Client: The target is the Holliday junction branch migration complex subunit RuvA from Thermodesulfobacteriota: MLYQLKGIVKEINPPNKLILQTNECIFWEILIPFNLIEILKENFLEKETLFYVVPILRKNEYIEIYGFLDKEERELFIKLNTLSRIGPKLALNLLSIFSPETLRRIILDKRVQELSKVPGIGPKRAEKLYLELKSLFLKPSQKGIILPPEKEILLEEAKSCLMSLGFQSKEVEKVLYQVFEEKDSLDTLIKKALKEFSPKLKEETFKE

The starting nanobody is: EVQLVESGGGLVQAGGSLRLSCVASGITFSGSYMAWYRQPPGNERDWVATILRDNTAYADSVKGRFTVSRDNAKNTLYLQMNSLEPEDTATYYCWDNGNKIWGQGTLVTVSS

The predicted pose of the binder on its target:
């Protein structure tokens, strides 16, 4: 699928659009984070620029192309759009206000009030938005979430133990992700995980 | 609190090369949008080069001769200057758009 476009920035159309020329005949309208408008006008008008893009079909009627200057922003935009209450426009506005690292820090530090910096988000909507974003950033096994080293070690030890008992790596990671709590000891974590496997063990020993 | 310190300037003969460094100190180096500017003696500050994430842009007068790059591990922005001309004589300044700060400058003198 369309992943990136490299071309000449021909037009910059506030608040959040630009026209990228990739060859003599093809000009792309790209929706970008609105904080890039002034930045690109300063030094990148008529300059070759690379955008990481996400095409989105809207209402089965037309395609919008969303563009970002780095890959991490593109990947987070895609993940944000998997959340039921976050559409492409809100995801773009989030990334216009916050870098991926800053957004992660806001969620980890429970700084809910800062989400109100996003256009159209008041204090009440900021709380709802925080809950949606929390599921994306606070999963212990998810890449990009920073855990204390001892907790990372704990999860690896539990994974190794469960795999030595014959469980598959992906299944083990899934179950550990579901049951992990920061206060858990190794024994407690393994015990919780084994309880999640119990229905599967009963099915295997069916009978007979 | 955040400071930019340029170095690597000096006297060089025309046709020569210099590498300027700009080291960011203090808070974590963002590095996402930084630039080099220069101020020739008795003139206004002119844009030289910009790095924006994975993109670079150059003033026409230096394109093909100068290369901007960065090393995030060292919190350092570089300007490699090749095929230097007397017209490149200036004080070179580092600009960090994220923090809206300038460095103190480093003088480059290109003799004919």
């Amino acid at each position: 699928m369309l992943y990136q476009l490299k071309g000449i920035v021909k037009e910059i159309n506030p608040p959040n659009k630009l026209i990228l020329q990739t060859n003599e005949c093809i000009f792309w309208e790209i929706l970008i984070p609105f904080n890039l408008i002034e930045i690109l006008k300063e030094n990148f008008l008529e300059k070759e620029t690379l955008f990481y893009v996400v095409p989105i079909l809207r209402k089965n009627e037309y395609i919008e192309i969303y563009g970002f200057l780095d890959k991490e922003e593109r990947e987070l935009f895609i993940k944000l759009n998997t959340l039921s209450r976050i559409g492409p426009k809100l995801a773009l506005n989030l990334l216009s206000i916050f870098s991926p690292e800053t957004l992660r820090r806001i969620i980890l530090d429970k700084r809910v009030q800062e989400l109100s910096k996003v256009p159209g988000i008041g204090p009440k909507r900021a709380e709802k938005l925080y809950l949606e974003l929390k599921s994306l950033f606070l999963k212990p096994s998810q890449k990009g979430i920073i855990l204390p080293p001892e907790k990372e070690i704990l999860l690896e030890e539990a994974k190794s133990c469960l795999m030595s008992l014959g469980f598959q790596s992906k299944e083990v990671e899934k179950v550990l992700y579901q049951v992990f709590e920061e206060k858990d000891s190794l024994d407690t974590l393994i015990k919780k995980a084994l309880k999640e496997f119990s229905p599967k063990l009963k099915e295997e020993t069916f009978k007979e | 609190e955040v400071q930019l310190v340029e170095s690597g300037g000096g006297l060089v003969q025309a046709g020569g090369s210099l590498r300027l460094s700009c080291v960011a100190s203090g808070i974590t180096f963002s590095g996402s949008y930084m630039a080099w500017y220069r101020q020739p003696p008795g003139n206004e500050r002119d844009w030289v080069a910009t790095i924006l994430r994975d993109n670079t842009a150059y003033a026409d007068s230096v394109k093909g001769r100068f290369t901007v790059s960065r090393d995030n591990a060292k919190n350092t922005l570089y300007l490699q200057m090749n095929s230097l001309e007397p017209e490149d004589t200036a004080t070179y300044y580092c600009w960090d758009n994220g923090n809206k700060i300038w460095g103190q400058g480093t003088l480059v003198t290109v003799s004919s």

Consultant: All structures and binding changes here are computed predictions, not observations.

Client: Numbering each chain sequentially, is predicted binding up, down or flat after L52M in the binder's CDR2?

Consultant: Sharply down. L52 packs against the target's hydrophobic I39, F44 and L69, while methionine yields no reliable pose. This patch may need leucine's branched shape.

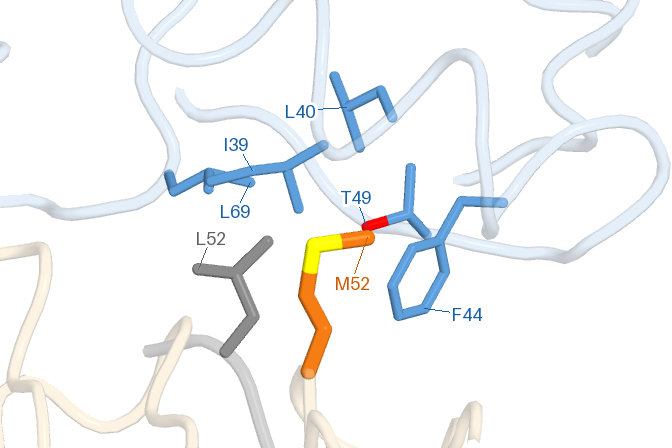
L52M, with the old side chain gray, the new one orange, and target residues including I39, F44 and L69 blue. These views use one predicted model apiece and draw its polar contacts as dashes; a bond that most other predictions lack is treated as absent in the text.

Client: Is the interaction likely to be reinforced by D54W in CDR2?

Consultant: No, likely undermined. D54 only grazes the target's Y52 and L69, yet tryptophan leaves the docking uncertain, perhaps through its bulk.

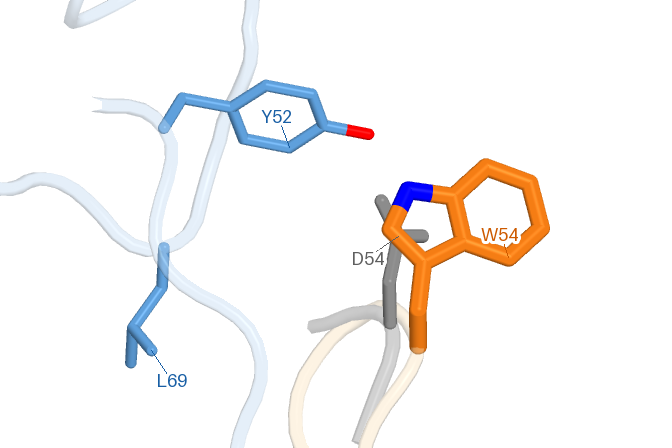
D54W beside target Y52 and L69.

Client: I only have budget for variants that improve binding. Does N55Y in CDR2 qualify?

Consultant: It doesn't; predicted binding falls. N55 rests against target F44 and T49 and hydrogen-bonds to the L50 backbone. Tyrosine makes no lasting contact and the binder docks differently, suggesting the small amide helps position the loop.

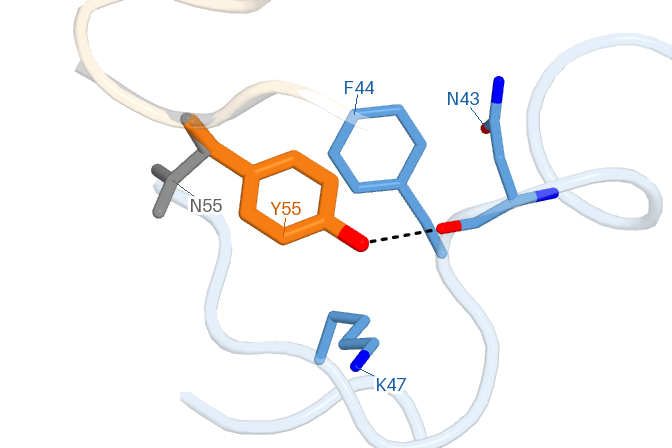
N55Y near target N43, F44 and K47, with the old binder overlaid on the new pose.

Client: Is the D54M variant predicted to bind more strongly?

Consultant: No, it appears comparable. Aspartate's marginal contacts give way to a methionine that never settles on the target, so little seems lost.

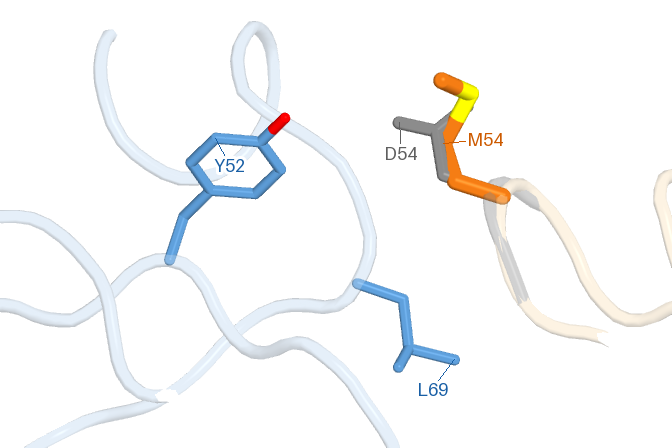
D54M beside target Y52 and L69.

Client: Up, down or flat after L52N+T56D, both in CDR2?

Consultant: Far down, by prediction, with no dependable pose. T56 only brushes target F44, whereas L52 sits on the hydrophobic patch. Making both more polar may be costly there, but their effects can't be separated.

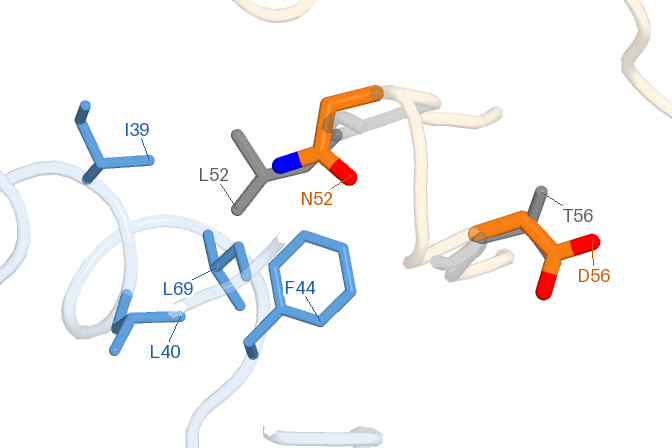
L52N+T56D overlaid on the earlier pose, near target I39, F44 and L69.

Client: Is Y33N+R53L likely to reinforce the interaction?

Consultant: No, likely badly undermined. In CDR1, Y33 packs against target I39 and hydrogen-bonds to E42 and N43. In CDR2, R53 touches L69 and forms salt bridges with D70 and E73. The variant has no convincing pose; shortening the first residue or removing the second's charge could be responsible.

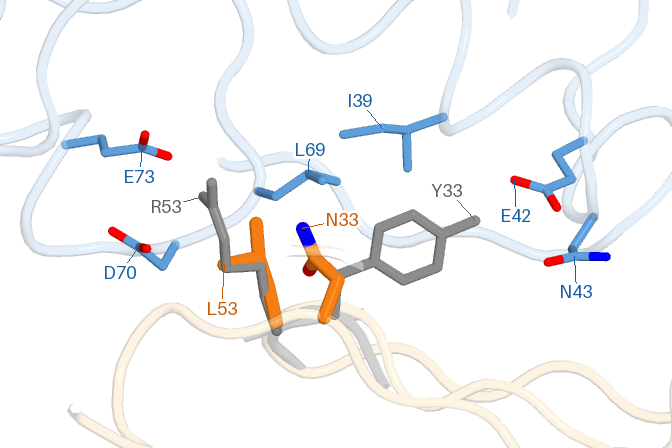
Y33N+R53L overlaid on the earlier pose, near target E42, N43, D70 and E73.

Client: Does Y33Q+L52A earn a place in my budget?

Consultant: It doesn't; predicted binding drops steeply, and the docking is unresolved. Both original residues lean on target I39. Losing the aromatic ring and most of leucine's side chain plausibly strips that packing, though neither can be blamed alone.

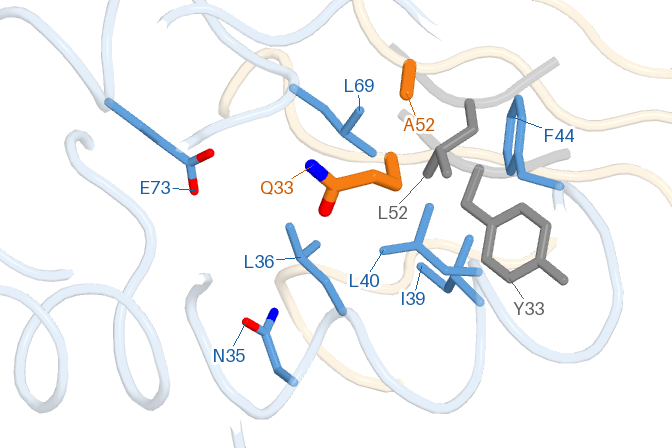
Y33Q+L52A near target I39, F44 and L69.

Client: Is Y33R predicted to bind more strongly?

Consultant: No, it appears comparable. Arginine keeps tyrosine's packing on target I39 and hydrogen bond to N43, and now lies against E42 with a salt bridge. The charge pairing brings no evident net gain.

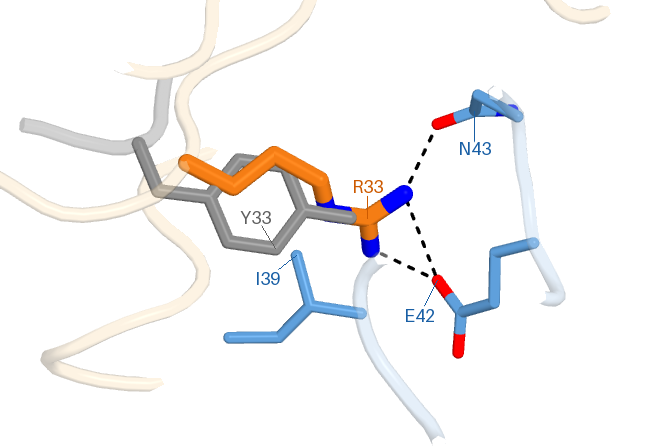
Y33R with target I39, E42 and N43.

Client: Up, down or flat after L52F?

Consultant: Predicted binding is sharply down. Leucine's fit against target I39, F44 and L69 gives way to no trustworthy pose. Since methionine also fares badly, hydrophobicity alone seems insufficient.

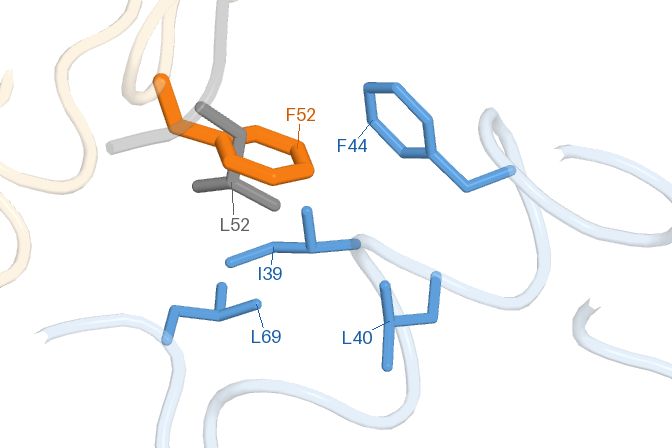
L52F among target I39, L40, F44 and L69.

Client: Is R53K+D54E likely to reinforce the interaction?

Consultant: Yes, likely reinforced, and this becomes the parent sequence. K53 retains arginine's contact with target L69 and salt bridges to D70 and E73, and adds packing on D70. E54 packs against and hydrogen-bonds to target Y52, which aspartate scarcely reaches. The extra length may help, but the credit belongs to the pair.

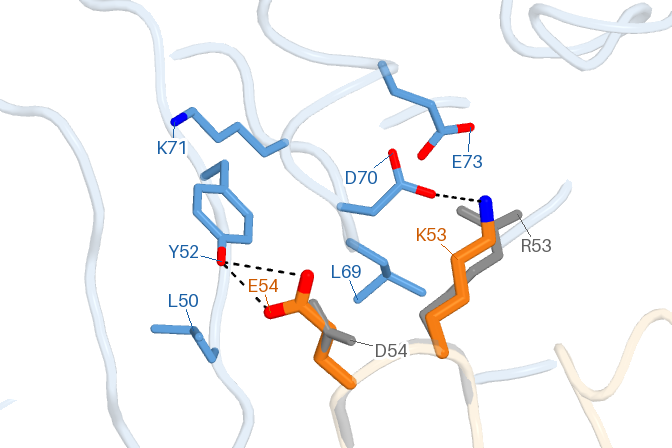
R53K+D54E near target Y52, L69, D70 and E73.

Client: Does Y33K qualify for my budget?

Consultant: It qualifies; predicted binding rises, so K33 joins the parent sequence. Tyrosine's contacts are exchanged for a salt bridge with target E42 and a hydrogen bond to the I39 backbone. Arginine also pairs with E42, without benefit in the earlier parent sequence, so lysine's backbone bond may matter more than charge alone.

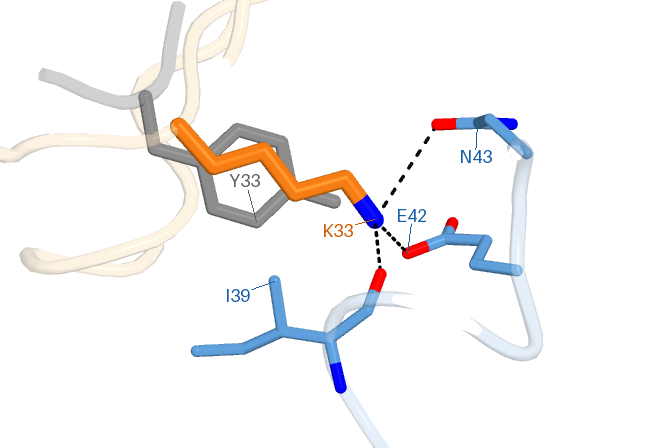
Y33K with target I39, E42 and N43.

Client: Is L52R+E54Y predicted to bind more strongly?

Consultant: No, it appears far weaker, with no credible pose. It puts a charge where leucine meets the target's hydrophobic patch and replaces the glutamate bonded to target Y52 with a bulky ring. Either could hurt.

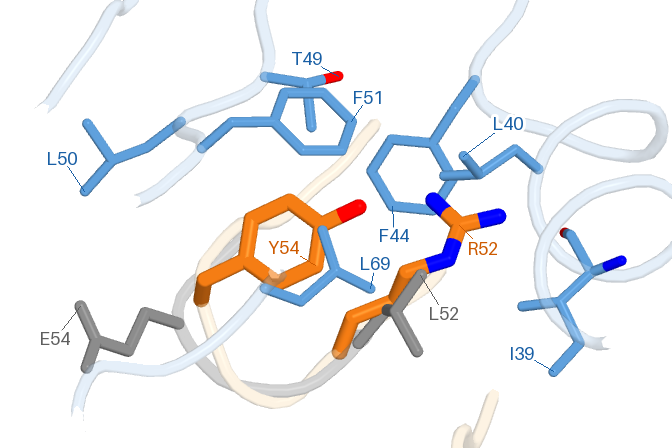
L52R+E54Y overlaid on the earlier pose, near target I39, F44, L50 and L69.

Client: Up, down or flat after A57P+N97A, in CDR2 and CDR3 respectively?

Consultant: Flat, as modelled. Proline packs against target F44 and K47 as alanine does, while position 97 loses its faint touch on I39 and E42. Binder K33 trades its E42 salt bridge for a bond to that residue's backbone, and binder T50 stops packing on target N43. These shifts may roughly cancel.

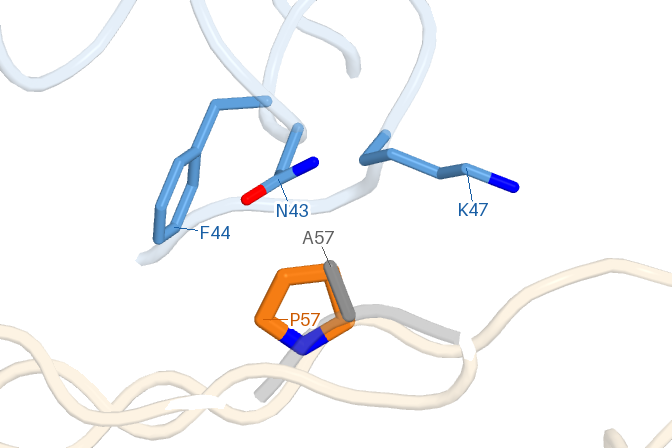
A57P near target N43, F44 and K47.

Client: Is E54P likely to reinforce the interaction?

Consultant: No, likely severely undermined. Proline touches target L50 but gives up the hydrogen bond and packing with target Y52. Binder K53 also loses its packing on target L69 and D70, as does framework W47 on target K47. Proline's rigidity may distort the loop.

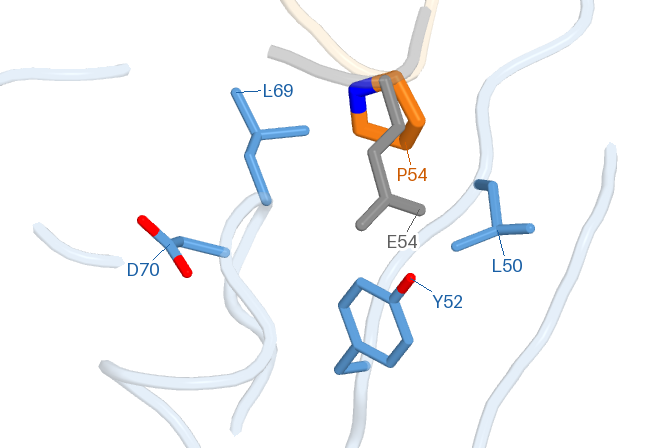
E54P near target L50, Y52, L69 and D70.

Client: Is A57M worth my budget?

Consultant: No; predicted binding falls a long way. Alanine tucks against target F44 and K47, while methionine leaves no well-defined pose. Its side chain may be too long for that space.

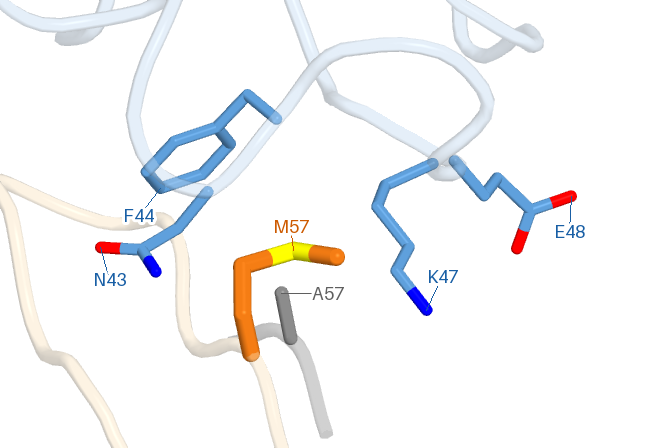
A57M near target N43, F44, K47 and E48.

Client: Is A57V predicted to bind more strongly?

Consultant: Yes, it appears to, and V57 enters the parent sequence. Like alanine, valine packs against target F44 and K47, perhaps filling the space better. Binder K33 gains a hydrogen bond to the target's E42 backbone, while binder N55 loses its packing on F44.

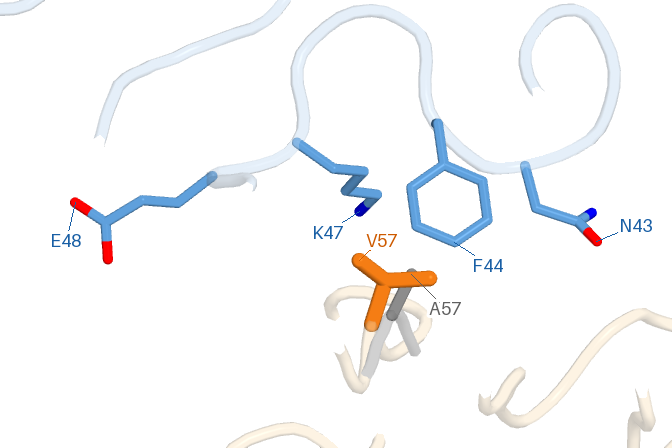
A57V near target N43, F44, K47 and E48.

Client: Which design is best overall?

Consultant: The one carrying Y33K+R53K+D54E+A57V, predicted to bind far better than the start, with a confidently modelled interface: EVQLVESGGGLVQAGGSLRLSCVASGITFSGSKMAWYRQPPGNERDWVATILKENTVYADSVKGRFTVSRDNAKNTLYLQMNSLEPEDTATYYCWDNGNKIWGQGTLVTVSS

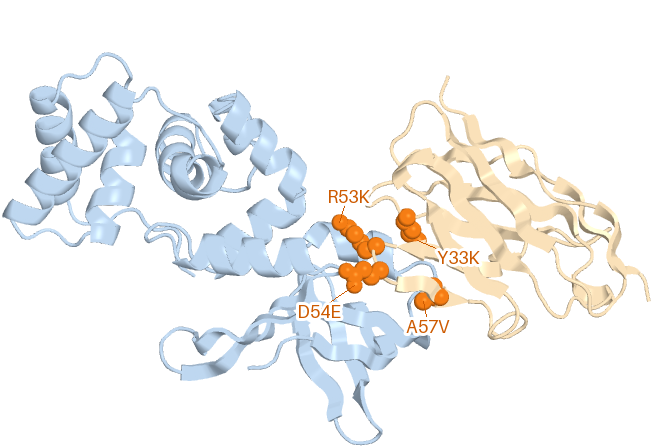
The final complex, with the target pale blue, the binder pale orange and side chains that differ from the start as orange spheres.

Client: What does this target want from a binder?

Consultant: The predictions favor an interface carried mostly by CDR2, with leucine at 52 against target I39, F44 and L69. Every variant replacing it fares much worse. They favor compact valine at 57 against target F44 and K47, and asparagine at 55 bonding to the target's L50 backbone.

Around that core, they favor lysine at 53 paired with target D70, together with glutamate at 54 reaching target Y52. Lysine suits 33, where in the final model it bonds to the target's I39 and E42 backbones rather than forming a salt bridge.

Supporting contacts, never varied here, include binder Y37 with target E42, W47 and T50 with target N43, and Y58 and D60 with target K47.

The predictions argue against replacing L52, and against tryptophan or proline at 54, tyrosine at 55 and methionine at 57.